# Substitutions in a nanobody directed at adenine phosphoribosyltransferase

The target was a bacterial adenine phosphoribosyltransferase, a purine salvage enzyme. Its site included a strand running from threonine to glutamine, nearby loops and two helical patches. All structures and binding effects described here were computed, and none was measured.

Target sequence: MAKHHPSLKDRINDSIRTIKDFPKKGIDFKDITTFLQNGVLFSKYIDFLAARYAHFHLDYVLGIESRGFIFASALAYKLQCGFVPIRKKGKLPGKTIEQSYALEYGSDIVEIHVDAFHGAKDAKVVILDDLLATGGTAAAALKLVNALQGKCIECSFLMNLSEFDSLESKQEFLKVAKVFSLLEC

Starting nanobody: QVQLVESGGGSVQPGGSLRLSCVVSGYEGPIYSVGWFRQVPGKGLEWVSGIRWSSGRTYYADSVKGRFTISQDNAKNTVYLQMNSLKPEDTAMYYCAAAIYVDTPDRARLYWGKGTQVTVSS

Computed backbone of the complex, before any changes:
Amino acid sequence: MAKHHPSLKDRINDSIRTIKDFPKKGIDFKDITTFLQNGVLFSKYIDFLAARYAHFHLDYVLGIESRGFIFASALAYKLQCGFVPIRKKGKLPGKTIEQSYALEYGSDIVEIHVDAFHGAKDAKVVILDDLLATGGTAAAALKLVNALQGKCIECSFLMNLSEFDSLESKQEFLKVAKVFSLLEC
Amino acid sequence: QVQLVESGGGSVQPGGSLRLSCVVSGYEGPIYSVGWFRQVPGKGLEWVSGIRWSSGRTYYADSVKGRFTISQDNAKNTVYLQMNSLKPEDTAMYYCAAAIYVDTPDRARLYWGKGTQVTVSS
Repeated sequence: MAKHHPSLKDRINDSIRTIKDFPKKGIDFKDITTFLQNGVLFSKYIDFLAARYAHFHLDYVLGIESRGFIFASALAYKLQCGFVPIRKKGKLPGKTIEQSYALEYGSDIVEIHVDAFHGAKDAKVVILDDLLATGGTAAAALKLVNALQGKCIECSFLMNLSEFDSLESKQEFLKVAKVFSLLEC
Repeated sequence: QVQLVESGGGSVQPGGSLRLSCVVSGYEGPIYSVGWFRQVPGKGLEWVSGIRWSSGRTYYADSVKGRFTISQDNAKNTVYLQMNSLKPEDTAMYYCAAAIYVDTPDRARLYWGKGTQVTVSS
């Protein structure tokens, strides 16, 4: 039965295209470009996040490279707080702390600047990315925040891929993080 | 490969003391810092204390200041957390974490231990 008044959640979900067998056979890639191109939907998503986090008085919004930068910078602007990038190994200049995480095909590494919170203790932050799959990248990002003595209020995602919920890595991440996802895929 | 091994956890009555140890091994670059974190089941990870390796400067969360003392033994590559005047709210899994320089002088890599349980109850 077709919906007469689709929710914001449904409209965002319908705007995201799936590209089969990209970048490898058997992978259904969620391409958020079509969602991002819809300024009304993009703005409403950012407004939703801003309303969700307004009460915490965040010091920073952290974005995981590279699609997390899009949401985190927009939210940081809306909340009038700082934006801090978490990037792949070697992308940040200056002094960094890095954390590795396991991938299906090896491992990868993310970094944060040692001075990301300007020496503040208990800086209140949220970590944003577009997709929660295995939890590896997000768990690594959270460890970096903890190492800088930040208080991560929540890890927030546009989409959760529930097919990975049984993976040990994701289960361990969910034990140490409060997680929000707008879409369940 | 880098390993962090915690020990010294256990059960103790309120007001008691425990000493945690963290042995850091398998590293090639110098240690930047070592710290202790703790977690109560179902809650987030809380930073407890840290020590800057080269200077020996120590840091403490407000909840443990005056009760906990972090120290280092460079000859044994070990960090200690002396926990005095323990309270039931100190019950948690305690994790050691170390930031250790890798191939470049501007990059430290963060490593974690598997944890040791501390239980404070009557």

Numbering is sequential along each chain rather than by an antibody scheme. Initially, the nanobody's CDR3 loop paired its backbone with target T96 and E98, while its framework lay against target K143, N146, Q149 and V176. Each variant carried nanobody substitutions and was compared with the parent, the best design so far.

## Variant 1

V102I and D106T altered CDR3, where V102 grazed target E98 and D106 formed a salt bridge with target K95. The variant ranked lower. No reliable binding mode emerged, so neither substitution could be singled out.

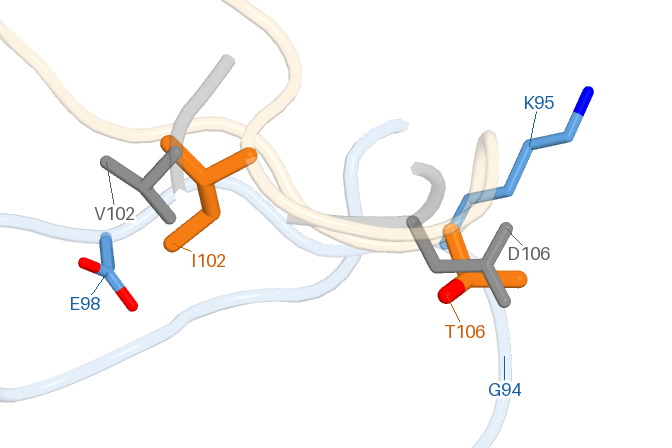
D106T and V102I near target G94, K95 and E98, with old side chains gray, new ones orange and target residues blue. Each close-up shows one of several predicted models, with close polar atoms joined by dashes; only those that persist from model to model count as bonds in the text.

## Variant 2

R107K and A108L changed adjacent CDR3 residues. R107 formed salt bridges with target E98 and E111, and A108 made backbone hydrogen bonds to target T96 and E98. The pair underperformed in silico. Its placement was uncertain, leaving the cause unresolved.

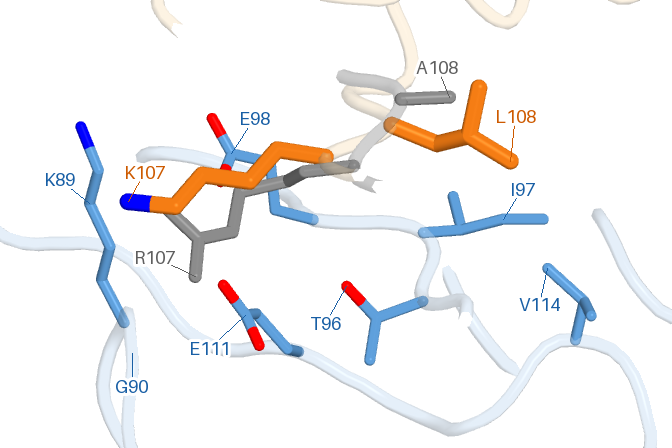
R107K and A108L overlaid on the parent's pose, near target T96, I97, E98 and E111.

## Variant 3

R107K and A108L were joined by E28T in CDR1 and T104G in CDR3, two positions without lasting target contacts. This combination was also inferior by the score. The additions did not restore a dependable complex.

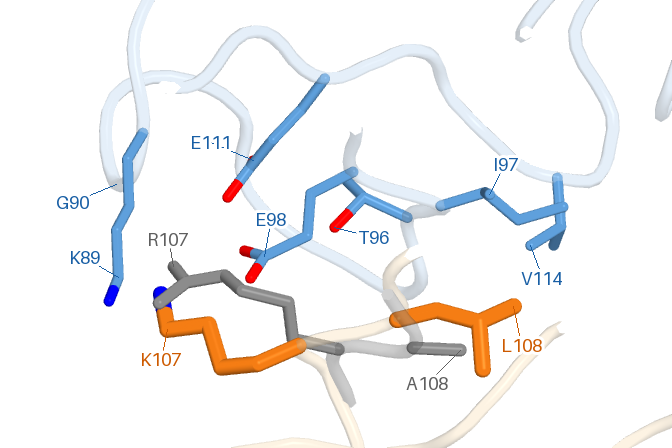
R107K and A108L superimposed on the parent, beside target T96, I97, E98 and E111.

## Variant 4

D106Y, A108N, R109H and L110N rewrote the segment paired with the target strand. R109 had formed a salt bridge with target E98, and L110 had packed against target I97, K143 and A147. The set was computed to be unfavorable, with no clear docking geometry. Losing charge pairs and a hydrophobic contact together may have been responsible.

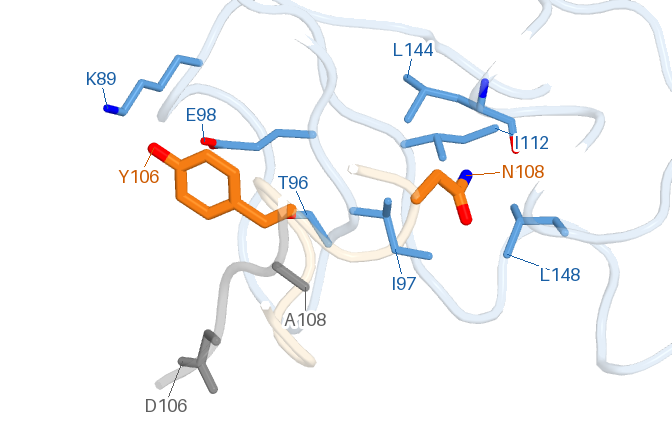
D106Y and A108N overlaid on the parent's pose, near target T96, I97 and E98.

## Variant 5

D103G and T104G replaced CDR3 residues without stable contacts, while D106T and R107K replaced the partners of target K95, E98 and E111. The variant ranked higher and became the parent.

T106 lost the salt bridge but kept the backbone bond to target T96. K107 retained the bridge to target E111 and hydrogen-bonded to target T96 and the L92 backbone. Framework Y60 and D62 also engaged target K121. Since D106T and R107K had both appeared in poorer variants, context seemed to matter; perhaps the two glycines let the loop settle differently.

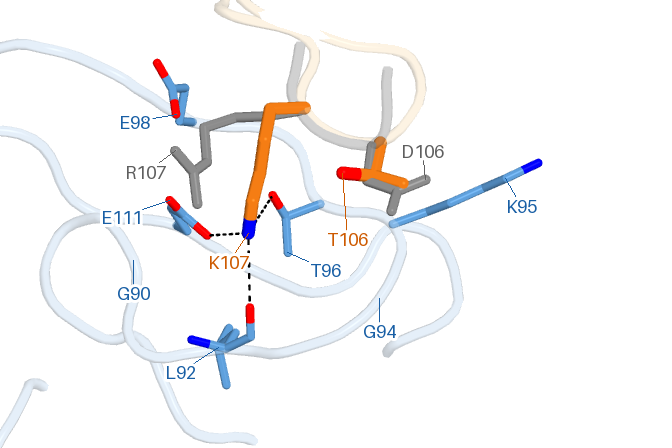
R107K and D106T among target L92, K95, T96, E98 and E111.

## Variant 6

T106G removed a side chain resting on target K95, and R109K changed the salt-bridge partner of target E98. The variant ranked far lower and could not be placed reliably. Glycine may have loosened the paired backbone, or lysine may have been a poor replacement for arginine's broader charged group.

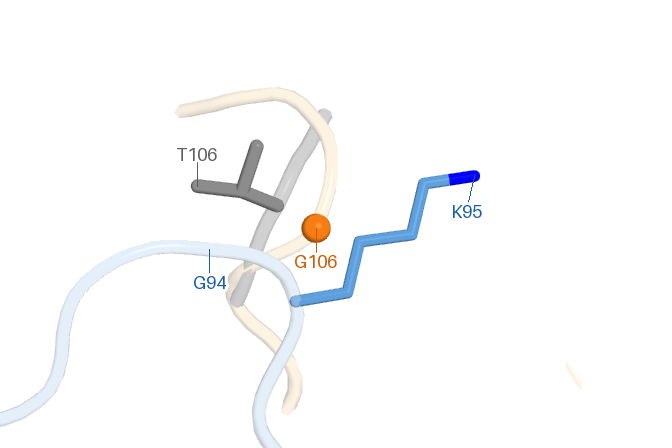
T106G overlaid on the parent's pose, beside target G94 and K95.

## Variant 7

Y59H changed a CDR2 residue that brushed target Q149, and A108L enlarged a residue that bound through its backbone. Together they were predicted to strengthen binding, and both were carried forward.

L108 kept the backbone bonds and packed against target I97, whereas H59 made no lasting contact. Nanobody Y101 gained a hydrogen bond to target K95, and nanobody K107 lost its packing on target E111. The new hydrophobic contact was a plausible source of the gain, although A108L had accompanied losses in an earlier background.

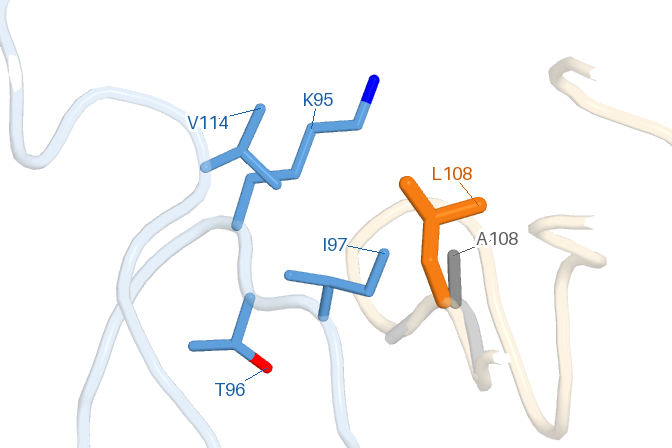
A108L beside target K95, T96, I97 and V114.

## Variant 8

Y32I replaced a CDR1 residue at the edge of target K95, and R109N removed the charge paired with target E98. The variant underperformed severely in silico, giving no trustworthy complex. As in variants 4 and 6, losing the arginine was a likely contributor.

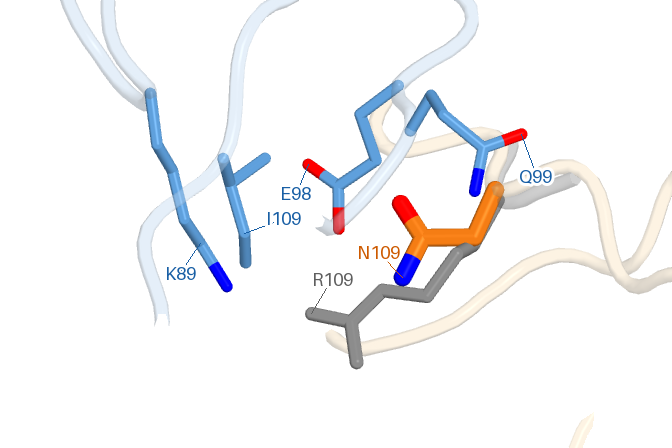
R109N superimposed on the parent, near target K89, E98 and Q99.

## Variant 9

T106H and L108H placed histidines at two positions that bonded to the target backbone, with L108 also touching target I97. The result was far inferior by the score, and its binding mode was undefined. A polar ring may have suited the isoleucine surface poorly.

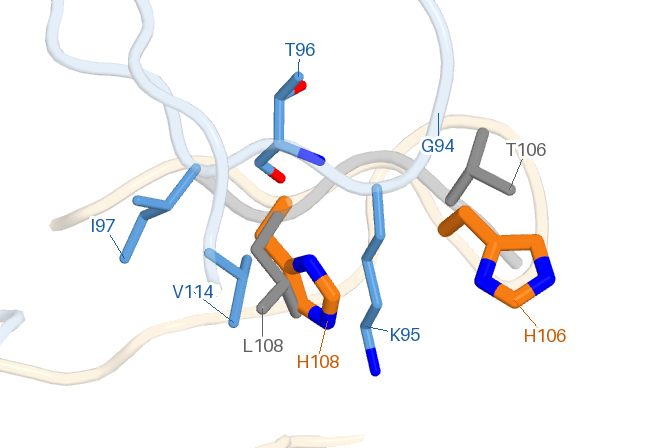
L108H and T106H overlaid on the parent's pose, near target K95, T96 and I97.

## Variant 10

Y32N and Y101F replaced two tyrosines near target K95, which Y32 skimmed and Y101 hydrogen-bonded. The ranking was essentially unchanged, and the parent was kept. Neither new residue held a contact, suggesting that both interactions were dispensable.

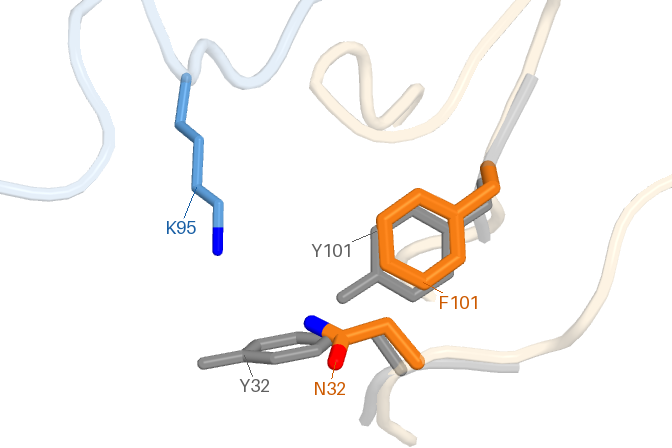
Y101F and Y32N near target K95.

## Variant 11

Y32D and Y101E put acids at the same two positions. T106Y enlarged the backbone partner of target T96, and L110D replaced the leucine against target K143 and A147. The combination was computed to be strongly unfavorable. No credible complex was available to inspect, but charge at the hydrophobic position 110 was a reasonable suspect.

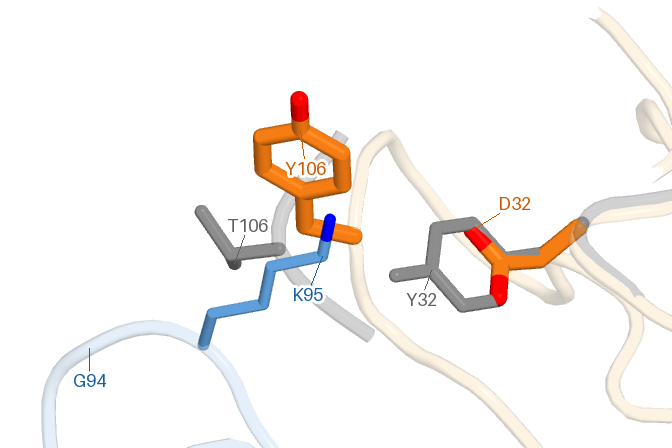
T106Y and Y32D superimposed on the parent, near target G94 and K95.

## Variant 12

H59Y restored tyrosine at a position then lacking contacts, and T106L changed the residue bonded to the target T96 backbone. The variant ranked about level with the parent, which was retained. L106 preserved that bond and packed against target G94 and K95, while Y59 remained unengaged and framework L45 lost contact with target N146. Position 106 apparently did not require a polar side chain.

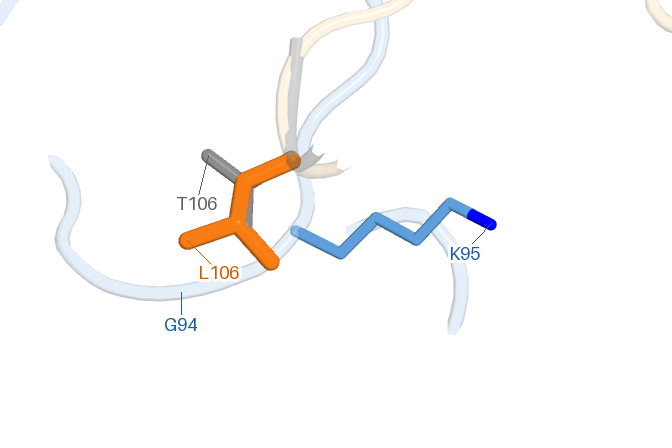
T106L beside target G94 and K95.

## Variant 13

L108F and L110Q replaced the leucines packed against target I97, K143 and A147. They were predicted to weaken binding greatly, and no settled orientation was found. Phenylalanine may have been too bulky, or glutamine too polar.

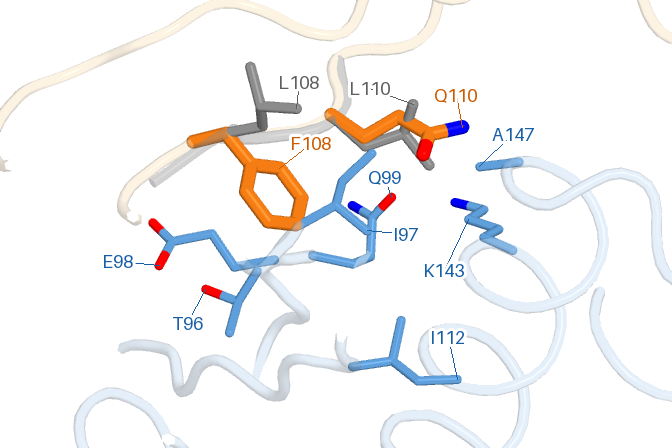
L108F and L110Q overlaid on the parent's pose, near target I97, K143 and A147.

## Variant 14

H59D put an acid at the unengaged CDR2 position, and L108I reshaped the side chain against target I97. The variant outperformed the parent in silico and replaced it.

D59 formed a salt bridge with target K121, while I108 kept the leucine's contacts. The new charge pair could have helped, as could the preference of β-branched residues for an extended backbone.

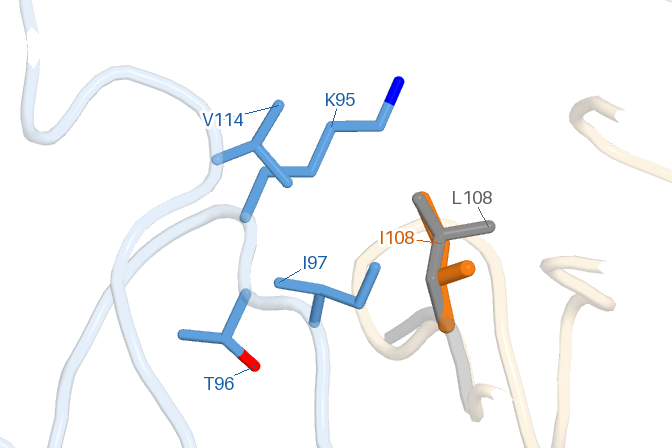
L108I beside target K95, T96, I97 and V114.

## Variant 15

R52Y and D59Y placed two tyrosines in CDR2. R52 had no persistent contact, whereas D59 held the salt bridge to target K121. The variant ranked far higher and was adopted.

Y59 packed against and hydrogen-bonded to target Q149, which Y52 touched only lightly. In the framework, L45 gained backbone bonding to target V176, and W47 gained hydrogen bonds to target D122 and N146. Tyrosine at 59 had contributed little contact in earlier backgrounds, so Y52 or the removal of arginine may have helped this face seat more closely.

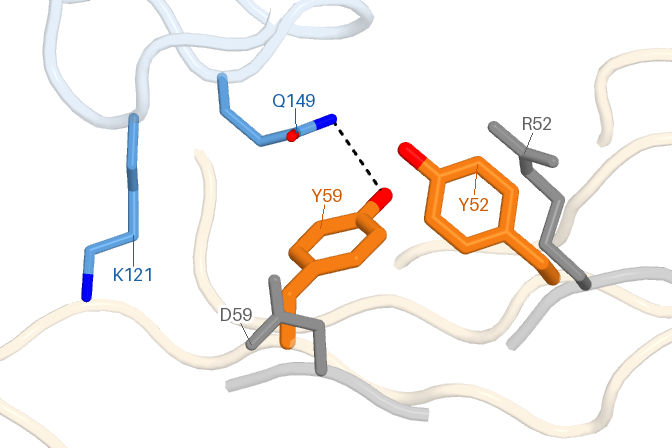
D59Y and R52Y near target K121 and Q149.

## The resulting design and the target's preferences

Variant 15 was the best design, ranking far above the start with a confidently predicted interface. It carried R52Y, D103G, T104G, D106T, R107K and A108I, while position 59 had returned to tyrosine.

Final nanobody: QVQLVESGGGSVQPGGSLRLSCVVSGYEGPIYSVGWFRQVPGKGLEWVSGIYWSSGRTYYADSVKGRFTISQDNAKNTVYLQMNSLKPEDTAMYYCAAAIYVGGPTKIRLYWGKGTQVTVSS

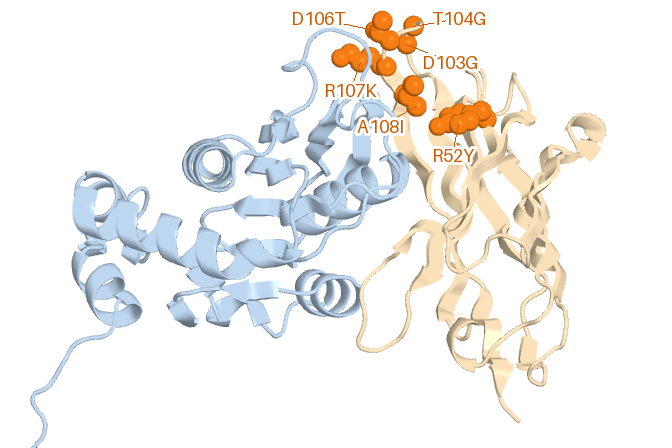
The final complex, with the target pale blue, the nanobody pale orange and side chains differing from the start as orange spheres.

The predictions favored an extended CDR3 segment, positions 106 to 110, pairing its backbone with target T96 and E98. Threonine or leucine served at 106, and glycines preceded it at 103 and 104. The preferred side chains were lysine at 107 for target E111, isoleucine or leucine at 108 for target I97, arginine at 109 for target E98, and leucine at 110 for target K143 and A147.

On the second face, the models favored tyrosines at 52 and 59 near target Q149, with framework D62 opposite target K121. Framework F37, Q39, L45, W47 and W112 supported the interface but were never varied.

The predictions argued against replacing R109, making 110 polar, placing asparagine or a ring at 108, or using glycine or a ring at 106. Because substitutions always came in groups, these preferences remained inferences about individual positions.